# Fitting an antibody to the helical face of a UPF0033 domain

A protein surface that mixes nonpolar side chains with charged ones poses two problems at once. A binder must shield the nonpolar groups from water, while leaving each charge either solvated or paired. The site considered here, on a UPF0033 domain-containing protein from the Terrabacteria group, is such a surface, formed mostly by helices together with the end of a strand and the C-terminal tail.

Target sequence: MSNSADLAIADRWDAEDLGCGELVMKLRSRMLALNPGEIFELIATDEGAIIDIPAWCSLTGHTLAVAQPPRFLIRRKDS

Starting antibody Fv: VH: QVQLVQSGAEVKKPGSSVKVSCKASGYTFDKVYLHWVRQAPGQGLEWIGVILPSFGKAAYNQKFKGRATITADKSTSTAYMELSSLRSEDTAVYYCARELQIDGIPEGALAVWGQGTLVTVSS VL: QIQLTQSPSSLSASVGDRVTITCSASSSINFLYWYQQKPGKAPKAWIYKTSNLESGVPSRFSGSGSGTDYTLTISSLQPEDFATYYCQQSDGAPFTFGGGTKVEIK

Modelled complex:
């Protein structure tokens, strides 16, 4: 069984080109609605997302499992 | 222990700007969400926006987009809220508030409030 | 954005009465928060995540609810409970508050 090939997506959001300040605040709400360890799929086309999404994940403790802009898979932190 | 101390009351003319400061102590300023909320005289509470100081980019209530600017200075543990193009309906007490955080997780409650800054906009 | 409707907007009750304040959300939320505000003072966090009392809040206060319907209850009203109570949600930005319930003691 392959866990990395079969990532179950608990929720998803197409944020379009939303600017990164508002993007991460709305993402925060969506991530906190998940159970620990669950995966969220984000589509984000804002130019800054390439830098800002990884930075936000690092600062908040969520794991960036996949970064293939405009697509990001983010794992909810354990606690 | 946790304390938020705001700058003093201001009287402003319509069309001008105001910048309210909020100095934090007693917690790790960089890693805790800090919010701004206002209350017009005799009215309820209205959320303006929020910043996570270590991230540095604020989010705003759409009502204030384009007029409000929220910033943080990590070296002084001080947050600022600037509101431009002031109108008489912007007369309010402006509060900063620290979000409750348990085990590193923001919990959504505004646990500690500053004393408030009255901004009066009059001609 | 999620709107919160508090009821009643004001009430008057006697010391010892049971008081119930409701807060209805325009869409389902996970948790609701309550604040107490006395005249001339900043709001105080009172109840977080629906039912958890903040430190120093008397046990006569309780919170409950789920989905769109939430309540704050004071089991035996005391003179120091005179205040305005606000509900708040943080499930979505912008954070929003209910319009407040002013509790007056007879």
């Amino acid at each position: 069984m392959s866990n990395s090939a079969d990532l179950a997506i608990a929720d998803r959001w197409d944020a379009e080109d939303l600017g990164c300040g508002e993007l991460v605040m709305k993402l925060r709400s969506r991530m906190l609605a998940l159970n620990p360890g669950e995966i969220f799929e984000l589509i984000a086309t804002d130019e800054g997302a390439i830098i800002d999404i990884p930075a936000w994940c690092s600062l908040t403790g969520h794991t960036l499992a996949v970064a293939q802009p405009p697509r990001f898979l983010i794992r909810r932190k354990d606690s | 222990q946790v304390q938020l101390v705001q700058s003093g009351a201001e009287v402003k003319k319509p069309g001008s700007s105001v910048k309210v400061s909020c100095k934090a102590s007693g917690y790790t300023f960089d890693k805790v969400y800090l919010h701004w909320v206002r209350q017009a005289p005799g009215q309820g509470l209205e959320w303006i926006g929020v910043i996570l100081p270590s991230f540095g980019k604020a989010a705003y209530n759409q009502k204030f987009k384009g007029r409000a600017t929220i910033t943080a200075d990590k070296s002084t543990s001080t947050a600022y809220m600037e509101l431009s193009s002031l109108r008489s309906e912007d007369t309010a007490v402006y509060y900063c508030a620290r979000e409750l955080q348990i085990d590193g997780i923001p919990e959504g409650a505004l646990a500690v409030w500053g004393q408030g800054t009255l901004v009066t906009v009059s001609s | 954005q999620i709107q919160l409707t508090q009821s009643p907007s004001s009430l008057s009750a006697s010391v010892g009465d049971r008081v119930t304040i409701t807060c209805s959300a325009s869409s389902s939320i996970n948790f609701l928060y309550w604040y107490q505000q006395k005249p001339g003072k900043a709001p105080k966090a009172w109840i977080y995540k629906t039912s958890n009392l903040e430190s120093g809040v008397p046990s006569r206060f309780s919170g409950s609810g789920s989905g769109t319907d939430y309540t704050l209850t004071i089991s035996s009203l005391q003179p120091e409970d005179f205040a305005t109570y606000y509900c708040q949600q943080s499930d979505g930005a912008p954070f929003t508050f209910g319009g407040g319930t002013k509790v007056e003691i007879k």

All structures and outcomes below are computed predictions, and none has been checked by experiment. Binder residues carry the prefix HC (heavy chain) or LC (light chain), and residues without a prefix belong to the target. Numbering runs sequentially along each chain and follows no antibody scheme. Each trial is made from the running best and compared with it.

## The helical face and its rim

In the starting model, HC Phe55 lies against Val24, Asp52, Trp56 and Leu59, while HC Lys57 forms a salt bridge with Asp52. HC Val50, HC Ala59 and LC Phe95 gather around Met25. Arg28 pairs with HC Glu99 and rests against HC Tyr33 and HC Pro106.

Trial 1 combines HC F55Q with HC G108K and ranks lower than the start. The first change trades a well-packed ring for a polar amide, and the second puts a positive charge where HC Gly108 grazed Arg28. Lost packing and charge repulsion are both plausible causes, but the variant has no reliable pose in which to examine them.

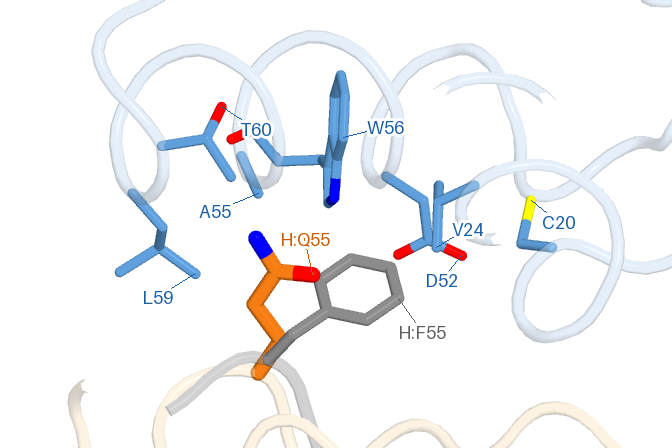
HC F55Q is laid onto the earlier design's pose near target Val24, Asp52, Trp56 and Leu59, with the old side chain gray, the new one orange and target residues blue. Each close-up shows one of several predicted models, with close polar atoms joined by dashes; the text counts only contacts that most of the models share.

Trial 2, LC G92Y alone, is disfavored by the calculation. LC Gly92 only brushes Ser29, and with tyrosine there the antibody cannot be placed with confidence. The loop may lack room for a ring, or may need a backbone shape that glycine adopts more easily.

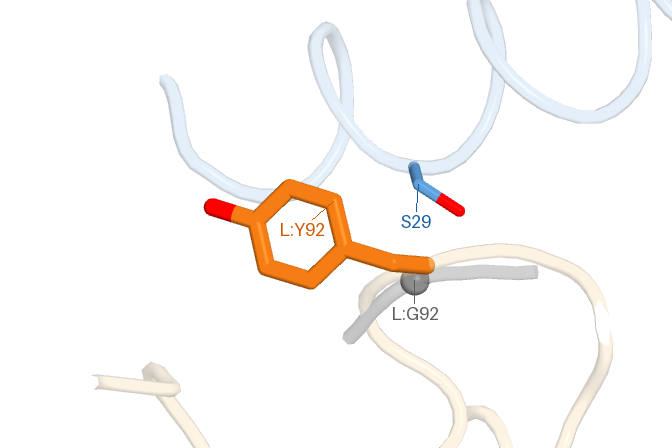
LC G92Y is shown beside target Ser29.

In trial 3, HC A59Y and LC F95Q together rank lower. Both original residues touch Met25, so the pair adds bulk at one point around the methionine and removes an aromatic surface at another. Either could spoil the fit, and the resulting pose is uncertain.

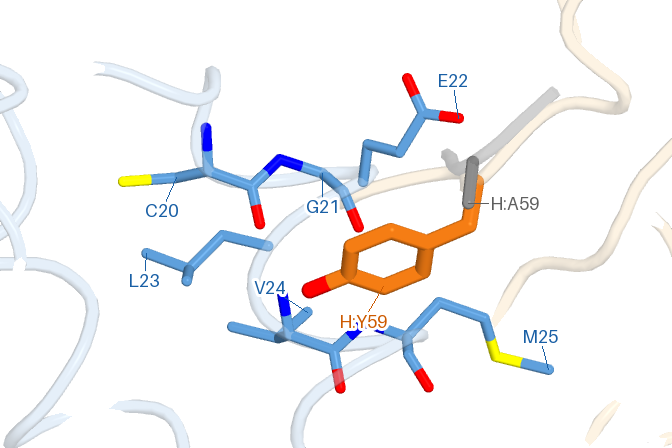
HC A59Y is laid onto the earlier design's pose beside target Cys20 through Met25.

Trial 4 pairs HC Y33G with LC S90Y, and the calculation disfavors it. Glycine removes the ring that supports Arg28, while tyrosine greatly enlarges a residue lying just within reach of Ser29. No dependable pose emerges, so a cavity and crowding both remain possible explanations.

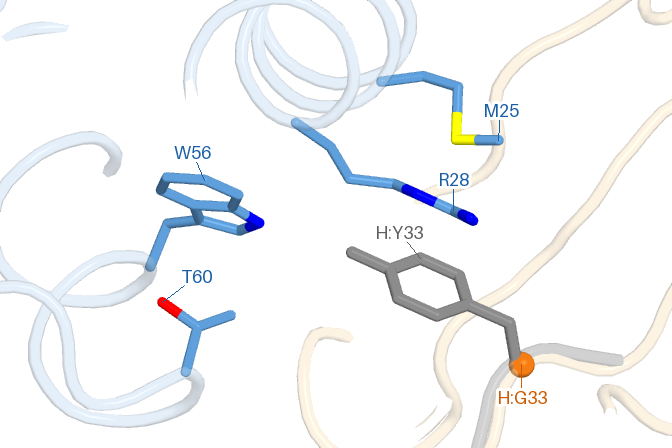
HC Y33G is laid onto the earlier design's pose near target Met25, Arg28, Trp56 and Thr60.

Trial 5 makes the single change HC I105V and ranks lower. The isoleucine, in the third heavy-chain binding loop (CDR-H3), leans on Lys77 and Ser79 in the target's tail. Valine is just one carbon smaller, yet the pose becomes uncertain, which suggests that reach matters here. The start remains the running best.

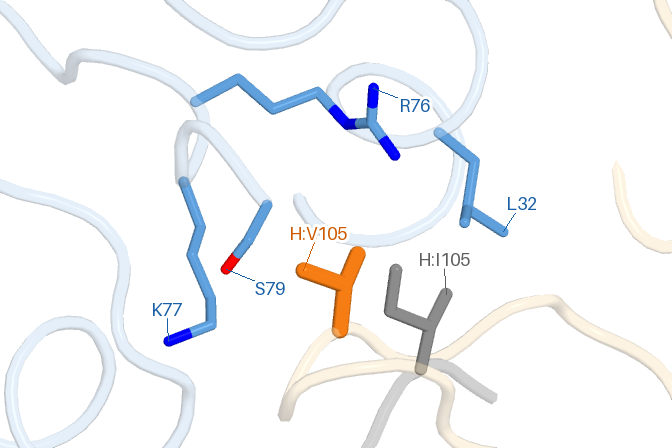
HC I105V is shown with target Leu32, Arg76, Lys77 and Ser79.

## Around Met25 and the flanking loops

Trial 6, HC V50A with LC D91E, is favored by the calculation. The smaller HC Ala50 still contacts Met25, and HC Tyr33 now reaches that methionine too. The backbone hydrogen bond from LC Asp91 to Ser29 gives way to one from LC Ser90. HC Asp103 gains a backbone hydrogen bond to Lys77, while HC Pro106 eases away from Arg28. The interface seems to settle differently, though neither change can be credited alone. Both are carried forward in the new running best.

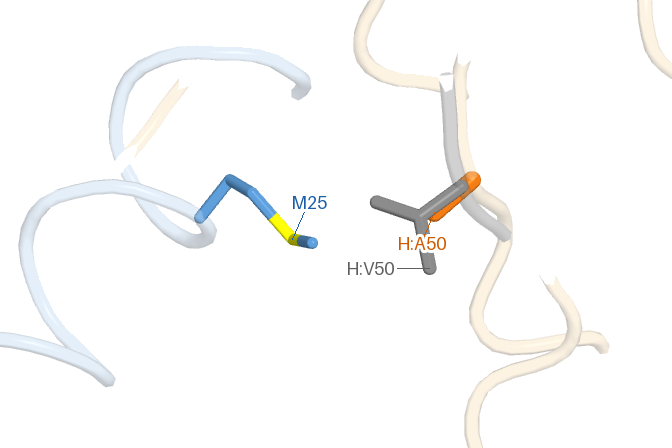
HC V50A is shown beside target Met25.

Trial 7 introduces HC D103G and LC N30P, and the ranking is essentially unchanged. Glycine gives up the hydrogen bond to Lys77 and the packing against Ser79 that HC Asp103 provided. LC Pro30 skims Ala33 much as the asparagine did. These particular tail contacts appear dispensable, and neither change is kept.

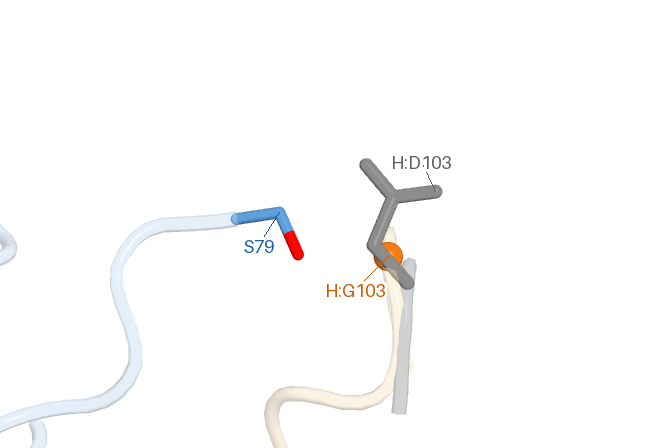
HC D103G is shown beside target Ser79.

With HC A58R and HC P106Q, trial 8 ranks about level with the running best. Both positions stay marginal, the first near Gly21 and Glu22 and the second near Arg28 and Leu32. Elsewhere, some packing against Arg28, Met25 and Asp52 is lost, and LC Lys49 approaches the similarly charged Arg76. The contacts do not explain why this costs so little. The pair is set aside.

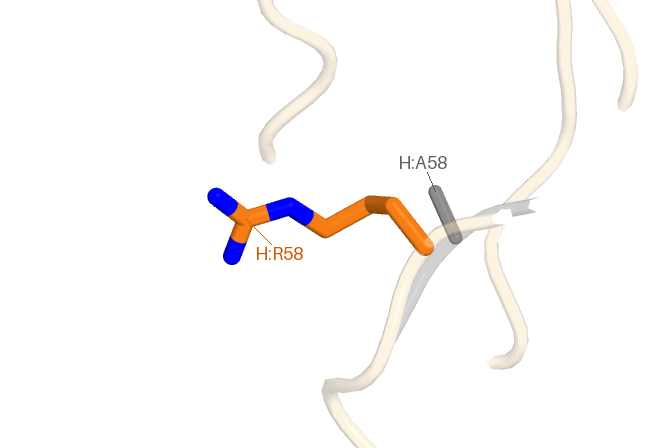
HC A58R is shown with no target residue close enough to be drawn.

## The Trp56 patch and the Ala33 edge

Trial 9 combines HC F55I with LC F31P and ranks far lower. In the running best, HC Phe55 sits against Cys20, Val24, Asp52 and Trp56, whereas LC Phe31 makes only glancing contact with Leu32. The variant finds no convincing pose. Isoleucine is nonpolar but lacks a flat ring, and proline may distort the light-chain loop, so either change could contribute.

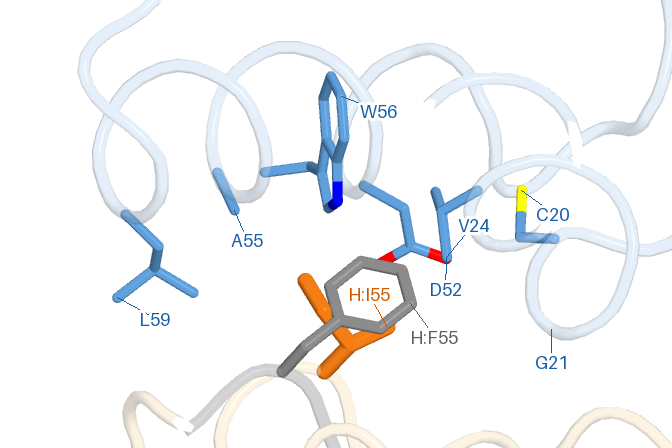
HC F55I is shown among target Cys20, Val24, Asp52, Trp56 and Leu59.

The calculation disfavors trial 10, HC F55H with HC I105L. Histidine keeps the contact with Val24 but loses those with Cys20, Asp52 and Trp56. Leucine holds Lys77 and releases Ser79. HC Pro106 returns to Arg28, evidently without making up the difference. The smaller, more polar ring seems to cover this patch poorly, although its effect cannot be separated from the leucine's.

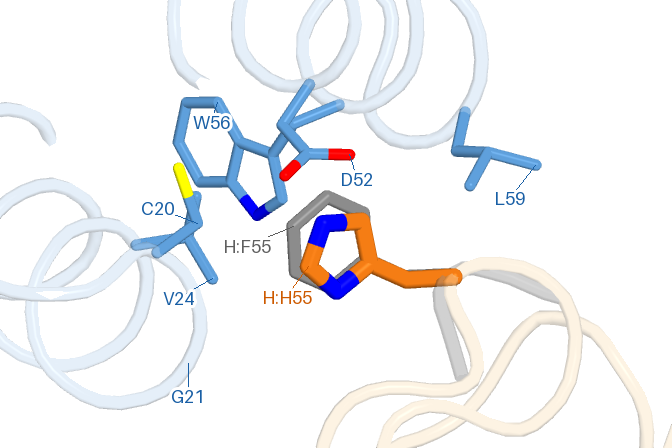
HC F55H is shown among target Cys20, Val24, Asp52 and Trp56.

Trial 11, LC N30K, leaves the ranking about where it was. Unlike the asparagine, lysine lies firmly against Ala33 and donates a hydrogen bond to its backbone. HC Ala59 also gains contact with Gly21, and LC Ala93 with Lys26. However, HC Phe55 leaves Cys20, and HC Asp103 and HC Ile105 lose their interactions with Lys77. Gains at one edge may be offset by losses elsewhere, and the change is not kept.

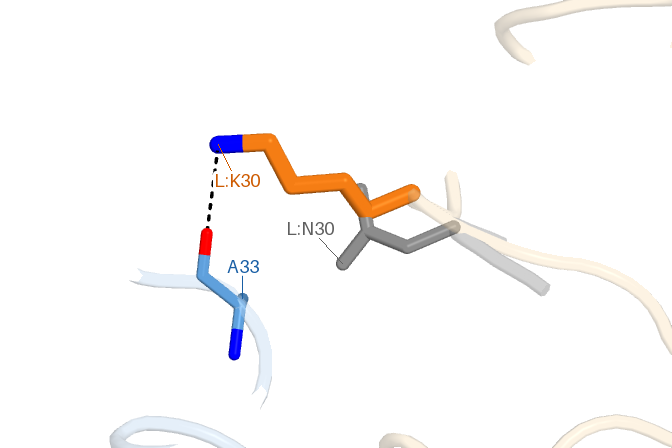
LC N30K is shown beside target Ala33.

In trial 12, HC F55V and HC I105A are strongly disfavored. Both changes shrink nonpolar side chains, one at the Trp56 patch and the other against Lys77 and Ser79. The model no longer settles on a pose, perhaps because separate supports are weakened at once.

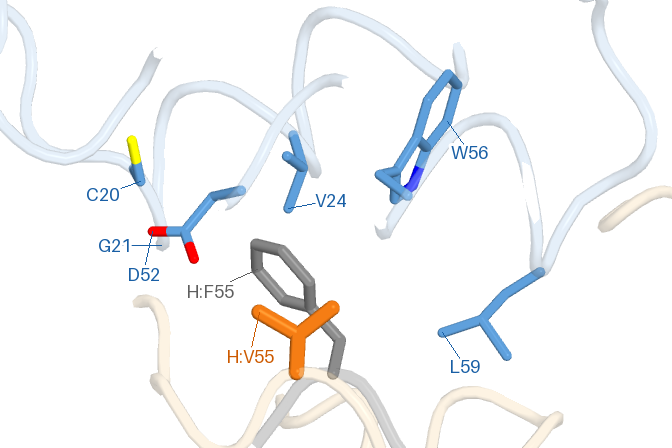
HC F55V is shown with target Cys20, Val24, Asp52 and Trp56.

Trial 13 joins HC F55H to HC E99L and ranks far lower. Leucine cannot replace the salt bridge from HC Glu99 to Arg28, and no trustworthy pose results. The fall is larger than in trial 10, which shares the histidine. That points to a role for the charge pair, although HC E99L is not tested alone.

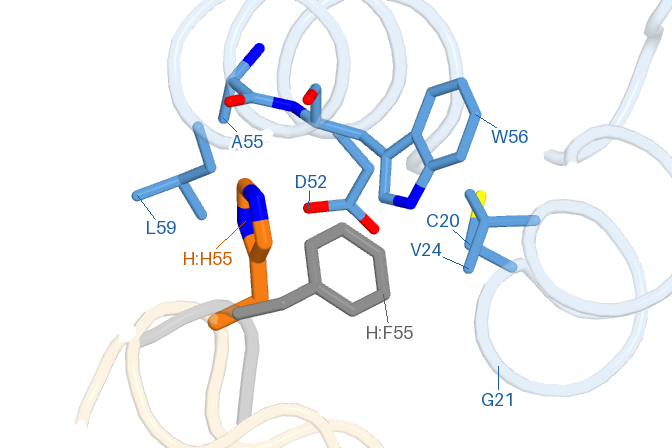
HC F55H is laid onto the earlier design's pose near target Cys20, Val24, Asp52 and Trp56.

## The periphery, Leu59 and Arg28

Trial 14, HC D30S with HC A58S, ranks higher. HC position 30 has no steady target contact before or after, and HC Ser58 stays at the fringe of Gly21 and Glu22, as the alanine did. The visible gain is on the other chain, where LC Asn30 closes against Ala33, so the local contacts offer no clear explanation. Both serines join the running best.

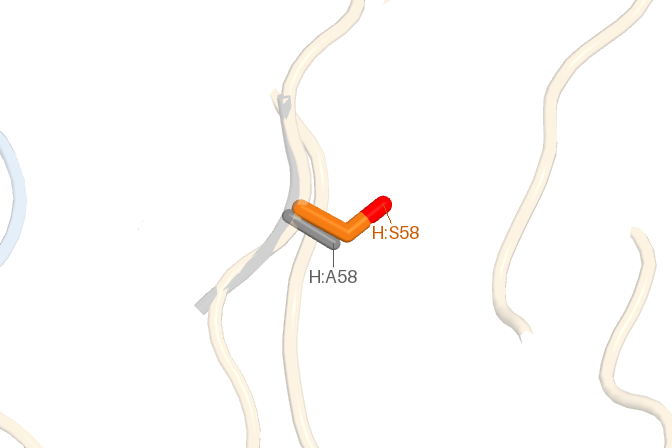
HC A58S is shown with no target residue near enough to appear.

Trial 15 makes the changes HC P106L and LC E91H and is disfavored. In the current running best, HC Pro106 rests on Arg28, whereas leucine instead forms a hydrogen bond from backbone to backbone with Leu59. LC His91 gains a backbone hydrogen bond to Ser29 and contact with Leu32. Meanwhile LC Phe31 loses Leu32, LC Asn30 loses Ala33, and HC Asp103 loses its bond to Lys77. The new interactions seem to displace a better arrangement.

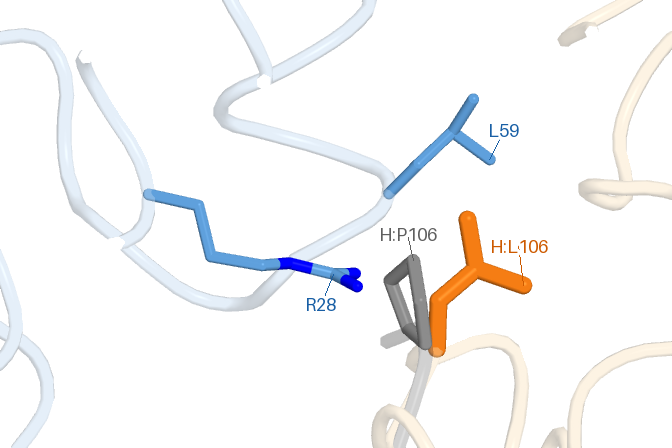
HC P106L is shown near target Arg28 and Leu59, with the old binder laid onto the new pose.

HC F55D and HC P106Q place trial 16 far below the running best. The ring at the Trp56 patch and the proline on Arg28 are both removed, and the pose is unresolved. Aspartate would bring a negative charge to a largely nonpolar patch beside Asp52. It is the likelier cause, since HC P106Q is tolerated in trial 8, though in a different combination.

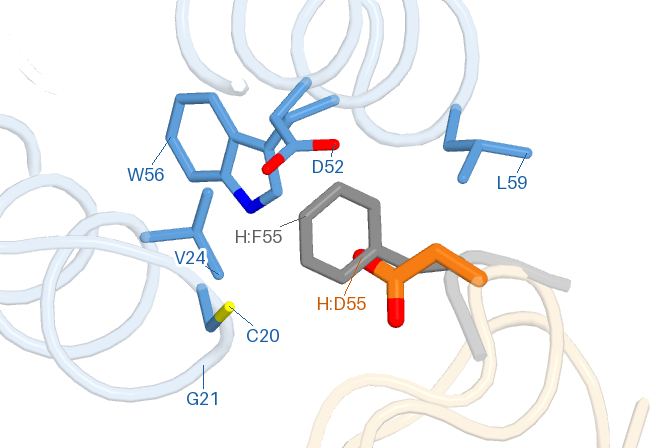
HC F55D is shown among target Val24, Asp52, Trp56 and Leu59.

The calculation favors trial 17, the single change HC S54G. Glycine gives up most of the serine's contact with Leu59, and HC Lys31 now lies against that leucine. At the tail, HC Gly104 takes over from HC Asp103 in making a backbone hydrogen bond to Lys77, and HC Ile105 meets Asp78. HC Lys57 loses its packing against Asp52, and HC Tyr60 its backbone hydrogen bond to Glu22. Glycine's small size or backbone freedom may let the loops seat better overall. This variant becomes the running best.

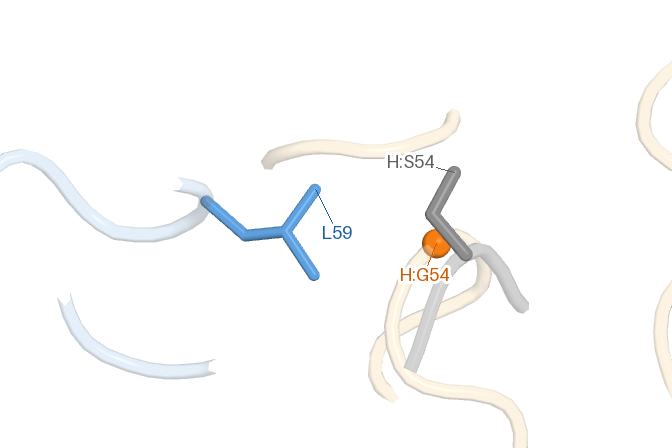
HC S54G is shown beside target Leu59.

Trial 18, HC G108A, ranks lower. HC Gly108 makes a backbone hydrogen bond to Arg28, which alanine reduces to a faint contact. Also lost are the contacts of HC Lys31 with Leu59 and HC Ile105 with Asp78, and a backbone hydrogen bond from HC Pro106 to Arg76. Even a methyl group appears enough to shift CDR-H3, so the glycine stays.

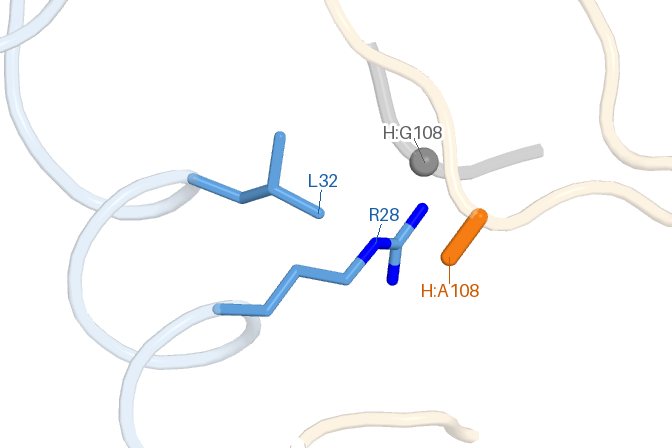
HC G108A is shown with target Arg28 and Leu32.

## The interface as a whole

The best design overall is that of trial 17, carrying HC D30S, HC V50A, HC S54G, HC A58S and LC D91E. It ranks far above the start, and its interface is predicted with moderate confidence.

Final sequences: VH: QVQLVQSGAEVKKPGSSVKVSCKASGYTFSKVYLHWVRQAPGQGLEWIGAILPGFGKSAYNQKFKGRATITADKSTSTAYMELSSLRSEDTAVYYCARELQIDGIPEGALAVWGQGTLVTVSS VL: QIQLTQSPSSLSASVGDRVTITCSASSSINFLYWYQQKPGKAPKAWIYKTSNLESGVPSRFSGSGSGTDYTLTISSLQPEDFATYYCQQSEGAPFTFGGGTKVEIK

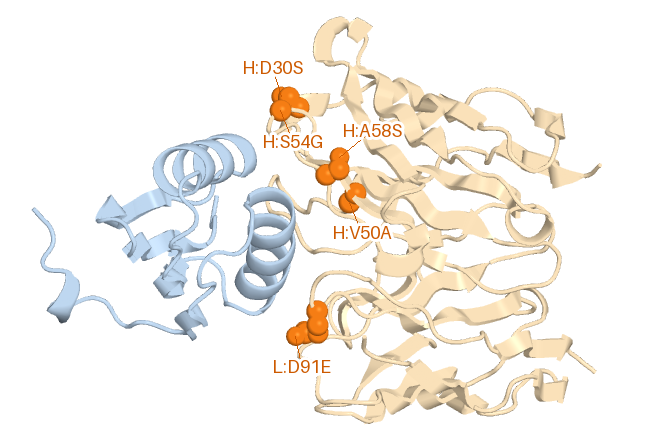
The whole final complex is shown with the target pale blue, the binder pale orange and the side chains that differ from the start as orange spheres.

The predictions favor phenylalanine at HC position 55, spread across Cys20, Val24, Asp52 and Trp56. Every variant that replaces it ranks lower, though each also carries a second change. Around Met25, they favor the small HC Ala50 and HC Ala59 alongside the aromatic HC Tyr33 and LC Phe95. Both rings also support Arg28, and the tyrosine forms a hydrogen bond to Trp56.

In the best model, target charges meet opposite ones: Arg28 pairs with HC Glu99, Asp52 with HC Lys57, and Arg76 with HC Glu107. Single changes support glycine at HC positions 54 and 108 and LC position 92, and isoleucine over valine at HC position 105, against the tail. HC positions 58 and 103 and LC position 30 appear more permissive.

The calculations argue against smaller or polar groups at the Trp56 patch, large rings at LC positions 90 and 92 or HC position 59, and stripping Arg28 of its acidic partner or its backbone hydrogen bond. They favor a binder that lays aromatic rings on the helices, pairs the nearby charges, and keeps side chains small where its loops pass close to the target.